User: What is the target, and where is the site?

Expert: It is a DeoR-family regulator of fatty acid and phospholipid biosynthesis. The site spans its N-terminal helices and a set of strands. Nothing here is assayed; structures and binding effects are model predictions.

User: The target sequence is MKKKSKAQRQKELIDMLKTDPFYTDEELSSLFDVSIQTIRLDRMSLNIPELRERVKSIAETQSSKVKTLGVKEITGEIIDLSVGRLGISMLEVTQDMIYSKTNTLKDTYIFSLADSLAMAIIDAPKVIMRVANVKSFKLIEQQDRLIAKAEVYRNIDKKHYVKVVINNKAQEQIFRGKFIFEELD

The starting antibody Fv, numbered sequentially along each chain, is VH: DVQLVESGGGLVQPGGSRKLSCAASGFTFPGFDMHWVRQAPEMGLEWVAYIKLLSDKTYYGDTVKGRFTISRDNPKNTLFLQMTSLRSEDTAMYYCARHARSPFFPLYAMDYWGQGTSVTVSS VL: NIMLTQSPSSLAVSAGERVTMSCKSTQSLYSDKEQENLLAWYQQKPGQSPKLLIYWESTRASGVPDRFTGSGSGTDFTLTINSVQPEDLAVYYCHQGYKGYTFGGGTKLEIK

In silico complex, binder last:
Amino acid sequence: MKKKSKAQRQKELIDMLKTDPFYTDEELSSLFDVSIQTIRLDRMSLNIPELRERVKSIAETQSSKVKTLGVKEITGEIIDLSVGRLGISMLEVTQDMIYSKTNTLKDTYIFSLADSLAMAIIDAPKVIMRVANVKSFKLIEQQDRLIAKAEVYRNIDKKHYVKVVINNKAQEQIFRGKFIFEELD
Amino acid sequence: DVQLVESGGGLVQPGGSRKLSCAASGFTFPGFDMHWVRQAPEMGLEWVAYIKLLSDKTYYGDTVKGRFTISRDNPKNTLFLQMTSLRSEDTAMYYCARHARSPFFPLYAMDYWGQGTSVTVSS
Amino acid sequence: NIMLTQSPSSLAVSAGERVTMSCKSTQSLYSDKEQENLLAWYQQKPGQSPKLLIYWESTRASGVPDRFTGSGSGTDFTLTINSVQPEDLAVYYCHQGYKGYTFGGGTKLEIK
């Protein structure tokens, strides 16, 4: 078998980061079976900033594209958005979001993160939720980072069907939601 | 174009060993889970093995568990199936197949298949 | 282990006819995580490898003609070809991804 070229590896790296912009250099190193330094050089060659910088610079731009919600109605930060198709958002869990007696994240923040992202990716100005089908898999006990990924998987008439999955910092799935939104008017 | 090309088949005696390869091109191979599926002559499809993209988890069908090992080499875009303790009932066409996914989420179906490589176990 | 039983094992029809074939599972294929039945259908033309037609019971894969429709009820699933074309000559397999990965025995479709 021929070993893939540097150019081909870099093209695949771009594709991987489009799927999950939160892949760490360690994870990419494992996936491509190259050193972490090779991954860093690839990112530099491709003008891809480090993880923290990627998140900060993107979030401010993406929120302006949302049709269904005002900027202040979005929970967390939108990192990537293709209206009508998909989106990614992030929430840094802070102590004020934690129940004092259980030391677990308030479920209202988890649901709001999912709901606001699901609405944010809909290509229509006015929608209301008709159905929410949700399941929680893991508790969040202290400071963590939640990554929400949403896709529009079906459009029928004036109804938009959205799937949302939320992972914790360790990339464990903590929540899944399937939502049906209906356009008003 | 997505392509999956299997190789390494052929005639082998019972109890023997064989390693199959699958060369992938036209897609970002490291980002996909992969399968092996086999089809005995004039028979249906039988799932053989599954490997996740990080190679951290592998799964096997009951008929091959303990005898076959799935592995991958992401730098070379290659999937492998190491077969040992081969039996006549392992005679089949062996396909590699890509685990389907949406942009963010793995599915369960196999959206692209190679043309197969034939393994014959006969004395 | 989940077993899939397909029927009939073979059939022959004229071009333009409607064809229906069955896949029965020994247990539910409904994934609570996905809120979908994890059943797929594949087409294998003579001398070719399988191609994905349907997943999530009724969702057509990209590029699959509208004449192919999937449906189901409980543990019983159906693939329908509304107006069979000559190129639809193939063996059709159902497949589950709920626990492991199991294929049905196949239904051979011939065109008169």

Does heavy D56N gain or lose affinity?

Expert: It loses predicted affinity. Heavy Asp56, in CDR-H2, has no steady target contact, and the asparagine variant cannot be placed confidently, so the cause is unclear.

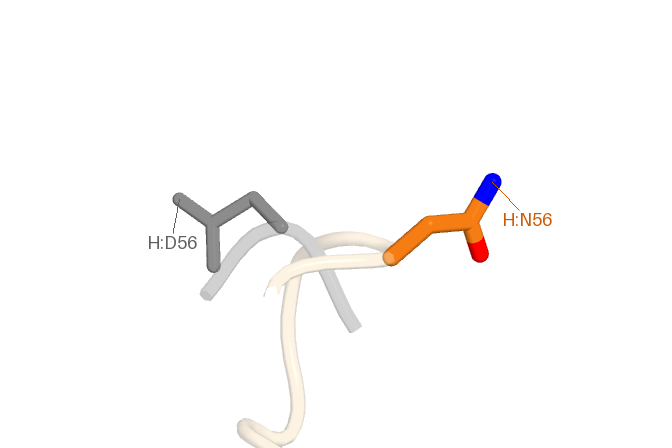
Heavy D56N, old side chain gray and new orange, has no target residue (blue in close-ups) near enough to draw. These views use one predicted model apiece and draw its polar contacts as dashes; the text counts only contacts that most of the models share.

User: How does heavy F104N affect the bound state?

Expert: It is predicted to be destabilised. Heavy Phe104, in CDR-H3, lies against target Leu86, Gly87, Ile88, Lys149, Ala150 and Glu151. Asparagine yields no reliable pose, but is probably too small and polar to replace the ring.

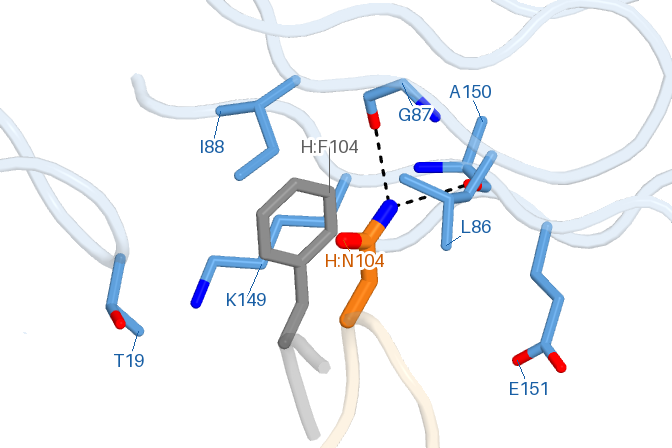
Heavy F104N is shown with target Leu86, Ile88 and Glu151.

User: True or false: heavy S102T favors binding.

Expert: True, strongly so in the prediction, and it becomes the incumbent. Both CDR-H3 residues hydrogen-bond to target Glu151, while light Asp32 now packs against target Lys135. Threonine keeps the hydroxyl, and its branching may steady the loop.

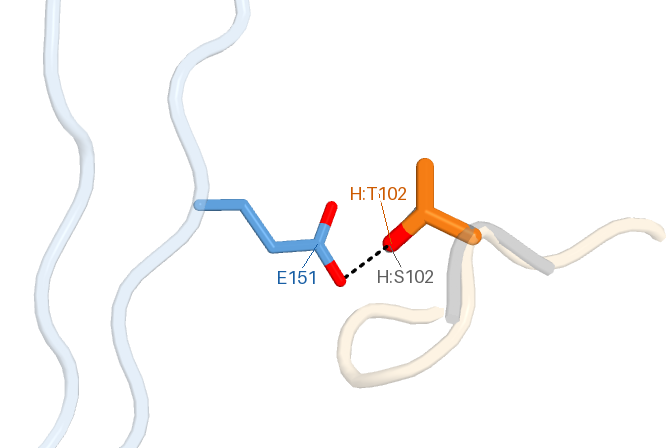
Heavy S102T is shown with target Glu151.

User: What does heavy P103L do to affinity?

Expert: Predicted affinity falls sharply. Heavy Pro103 touches target Leu86; leucine does too, and also reaches Thr19. Contacts don't explain the loss, though proline may hold CDR-H3 in shape.

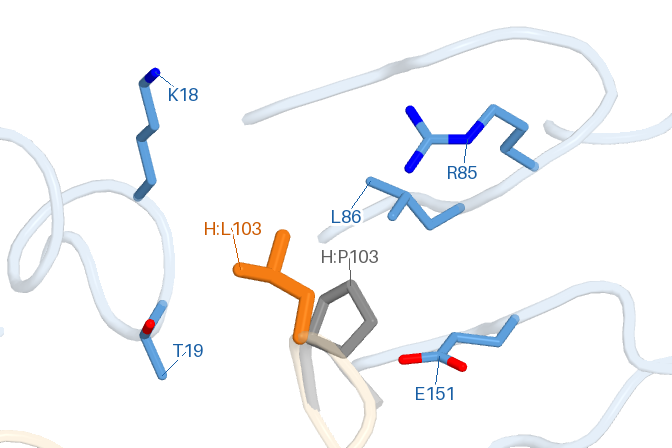
Heavy P103L is shown with target Thr19 and Leu86.

User: How does the complex fare with heavy T28R?

Expert: It is less stable in the model. Heavy Thr28, in CDR-H1, rests against target Glu12 and Met16 and hydrogen-bonds to Asp15. Arginine only grazes Met16, and heavy Asn74 loses its bonds to target Lys4 and Leu31. Arginine seems too long, despite the nearby acids.

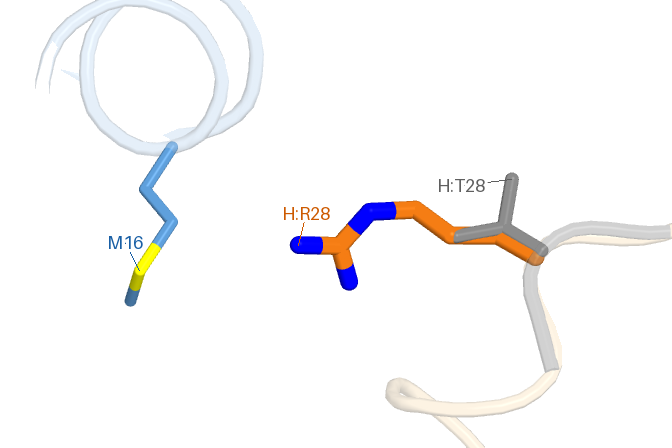
Heavy T28R is shown with target Met16, the old binder overlaid on the new pose.

User: True or false: heavy F104S favors binding.

Expert: False; it is expected to disfavor binding. Serine keeps the backbone hydrogen bond and packing with target Glu151, but gives up the ring's other contacts, including Leu86 and Ile88. Nonpolar bulk appears to matter.

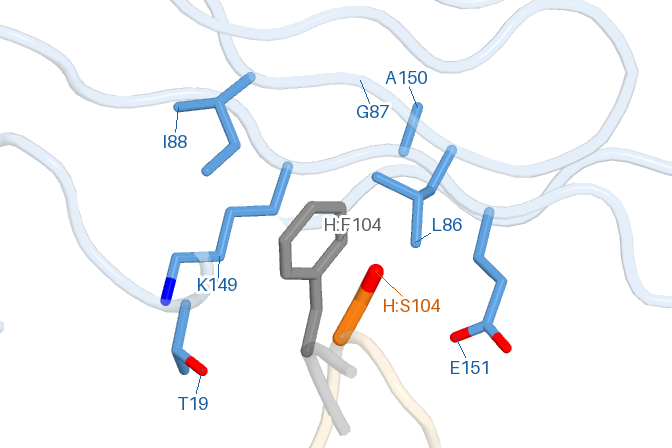
Heavy F104S is shown with target Leu86, Ile88 and Glu151.

User: Does heavy R101Q gain or lose affinity?

Expert: Neither; predicted affinity is about the same, so the incumbent stays. Heavy Arg101, in CDR-H3, only brushes target Thr19, and glutamine makes no lasting contact, so little seems at stake.

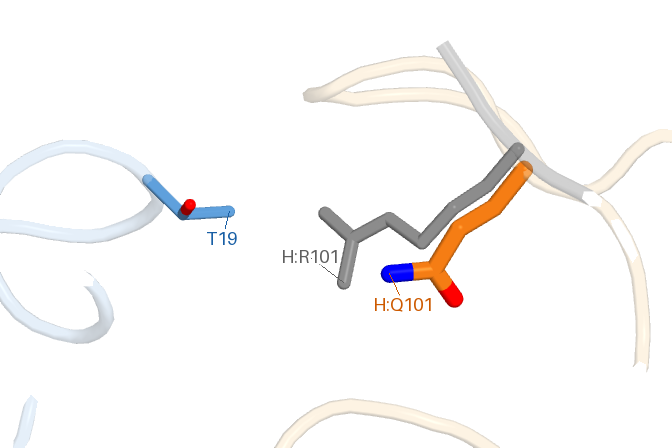
Heavy R101Q is shown with target Thr19.

User: How does light Q35L affect the bound state?

Expert: It is predicted to be stabilised, and the substitution is kept. Light Gln35, in CDR-L1, hydrogen-bonds to target Asn133 and Lys178. Leucine keeps only its backbone bond to Lys178, but nestles against Asn133, Arg176, Gly177 and Lys178. The hydrocarbon stems of those basic residues may suit a nonpolar neighbour.

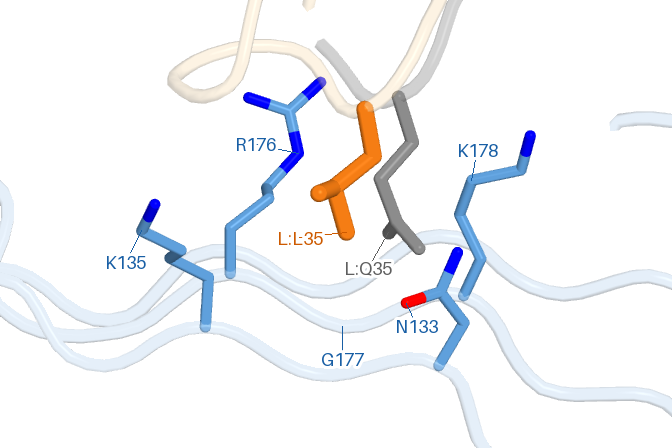
Light Q35L is shown with target Asn133, Arg176, Gly177 and Lys178.

User: True or false: heavy F104S favors binding in this new incumbent.

Expert: False; the predicted loss is large. Serine again sheds the ring's broad packing, and now the backbone bond to target Glu151 goes too. Neighbouring heavy Phe105 also loses target Val164 and Arg176.

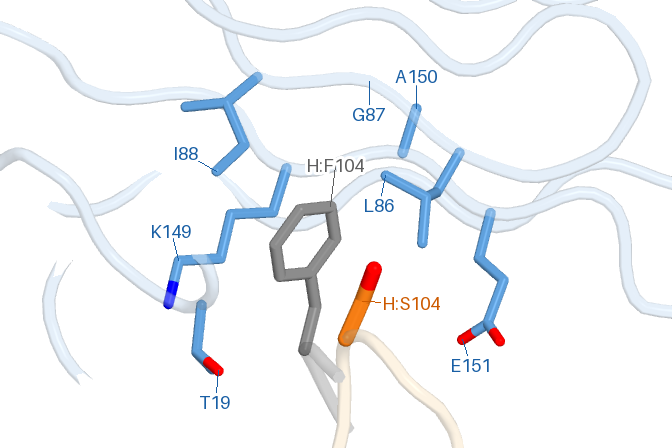
Heavy F104S is shown with target Leu86, Lys149 and Glu151.

User: What happens to affinity with heavy T102Q?

Expert: It drops steeply in the prediction. Threonine hydrogen-bonds to target Glu151, whereas the glutamine variant has no trustworthy pose. The longer side chain may not fit, but that is uncertain.

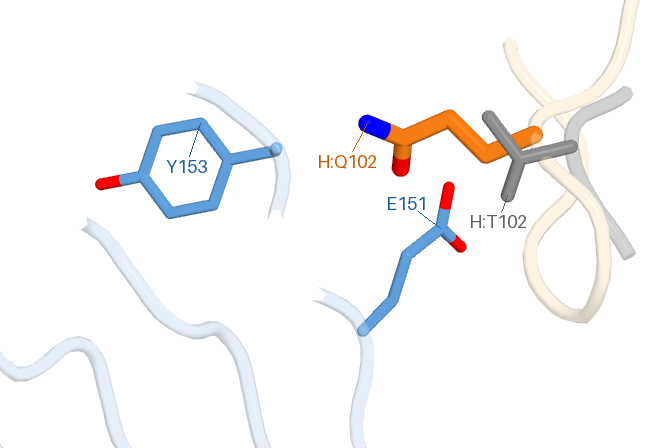
Heavy T102Q is shown with target Glu151 and Tyr153.

User: How do light E36D and T59I together affect the complex?

Expert: They stabilise it in the model, and both carry forward. In CDR-L1, aspartate retains glutamate's salt bridges to target Lys163 and Lys178. In CDR-L2, isoleucine packs against target Tyr153 and Arg154, where threonine has no steady contact. That packing could help, but this trial cannot separate the substitutions.

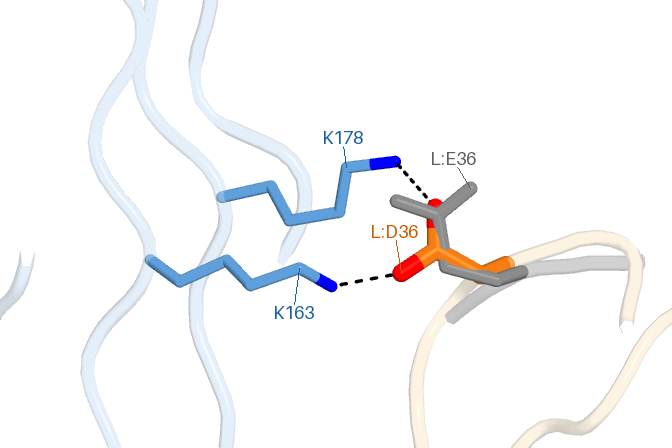
Light E36D is shown with target Lys163 and Lys178.

User: True or false: heavy L54I favors binding.

Expert: False; predicted binding is essentially unaffected, and leucine stays. Both isomers touch target Leu31 from CDR-H2, suggesting that this hydrophobic contact tolerates either shape.

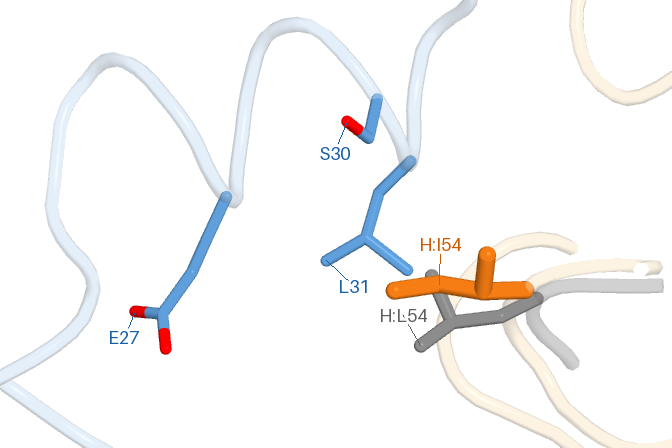
Heavy L54I is shown with target Glu27, Ser30 and Leu31.

User: Does heavy T102G gain or lose affinity?

Expert: It loses a great deal of predicted affinity. Threonine's hydrogen bond to target Glu151 disappears, and glycine hardly reaches that residue. Removing the hydroxyl and loosening the loop could both contribute.

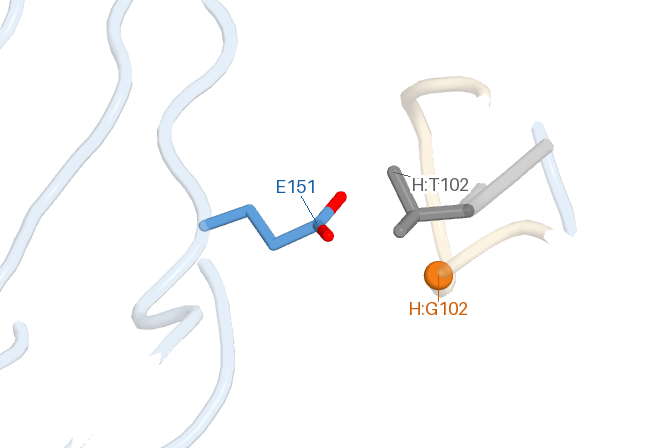
Heavy T102G is shown with target Glu151.

User: How does light I59R affect the bound state?

Expert: It is greatly destabilised in the prediction. Isoleucine lies against target Tyr153 and Arg154. Arginine still touches Tyr153 and hydrogen-bonds to its backbone, but loses Arg154, possibly through like-charge repulsion.

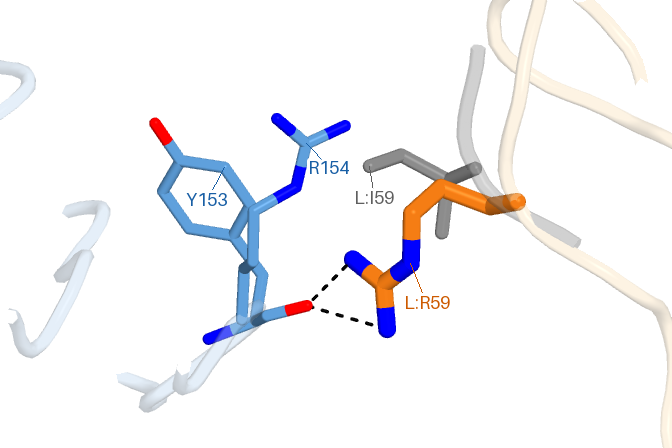
Light I59R is shown with target Tyr153 and Arg154.

User: True or false: light K33L with light I59A favors binding.

Expert: False; the pair is expected to weaken it. In CDR-L1, leucine keeps lysine's backbone bond to target Gln173, adds another to Arg176, and packs against Phe137 and Gln173. Alanine loses isoleucine's contacts with target Tyr153 and Arg154. That may outweigh the gains, though neither substitution is tested alone.

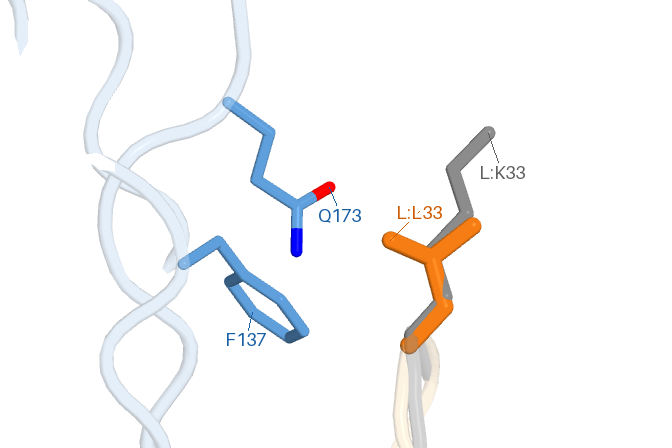
Light K33L is shown with target Phe137 and Gln173.

User: Which design is best overall?

Expert: The one with heavy S102T and light Q35L, E36D and T59I. It is predicted to bind far better than the start, with a confidently modelled interface.

Its sequence is VH: DVQLVESGGGLVQPGGSRKLSCAASGFTFPGFDMHWVRQAPEMGLEWVAYIKLLSDKTYYGDTVKGRFTISRDNPKNTLFLQMTSLRSEDTAMYYCARHARTPFFPLYAMDYWGQGTSVTVSS VL: NIMLTQSPSSLAVSAGERVTMSCKSTQSLYSDKELDNLLAWYQQKPGQSPKLLIYWESIRASGVPDRFTGSGSGTDFTLTINSVQPEDLAVYYCHQGYKGYTFGGGTKLEIK

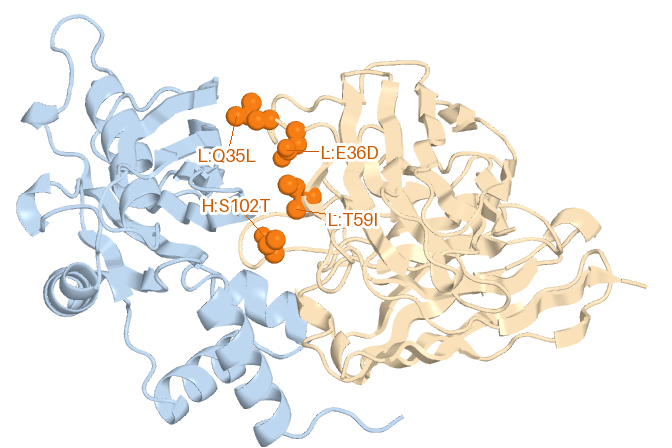
The final complex shows the target in pale blue, the binder in pale orange and the changed side chains as orange spheres.

User: What does this target want from a binder?

Expert: Along the strands, the predictions favor heavy Thr102 offering a compact hydroxyl to target Glu151, rigid Pro103 beside it, and aromatic Phe104 covering target Leu86 and Ile88. On the light chain, they favor nonpolar Leu35 against target Arg176 to Lys178 and, as a pair, acidic Asp36 near target Lys163 and Lys178 with hydrophobic Ile59 against target Tyr153 and Arg154.

At the helices, they favor small, polar heavy Thr28 beside target Asp15, and accept leucine or isoleucine at heavy 54.

They disfavor arginine at heavy 28 or light 59, glycine or glutamine at heavy 102, leucine at heavy 103, small polar residues at heavy 104 and, less explicably, asparagine at heavy 56.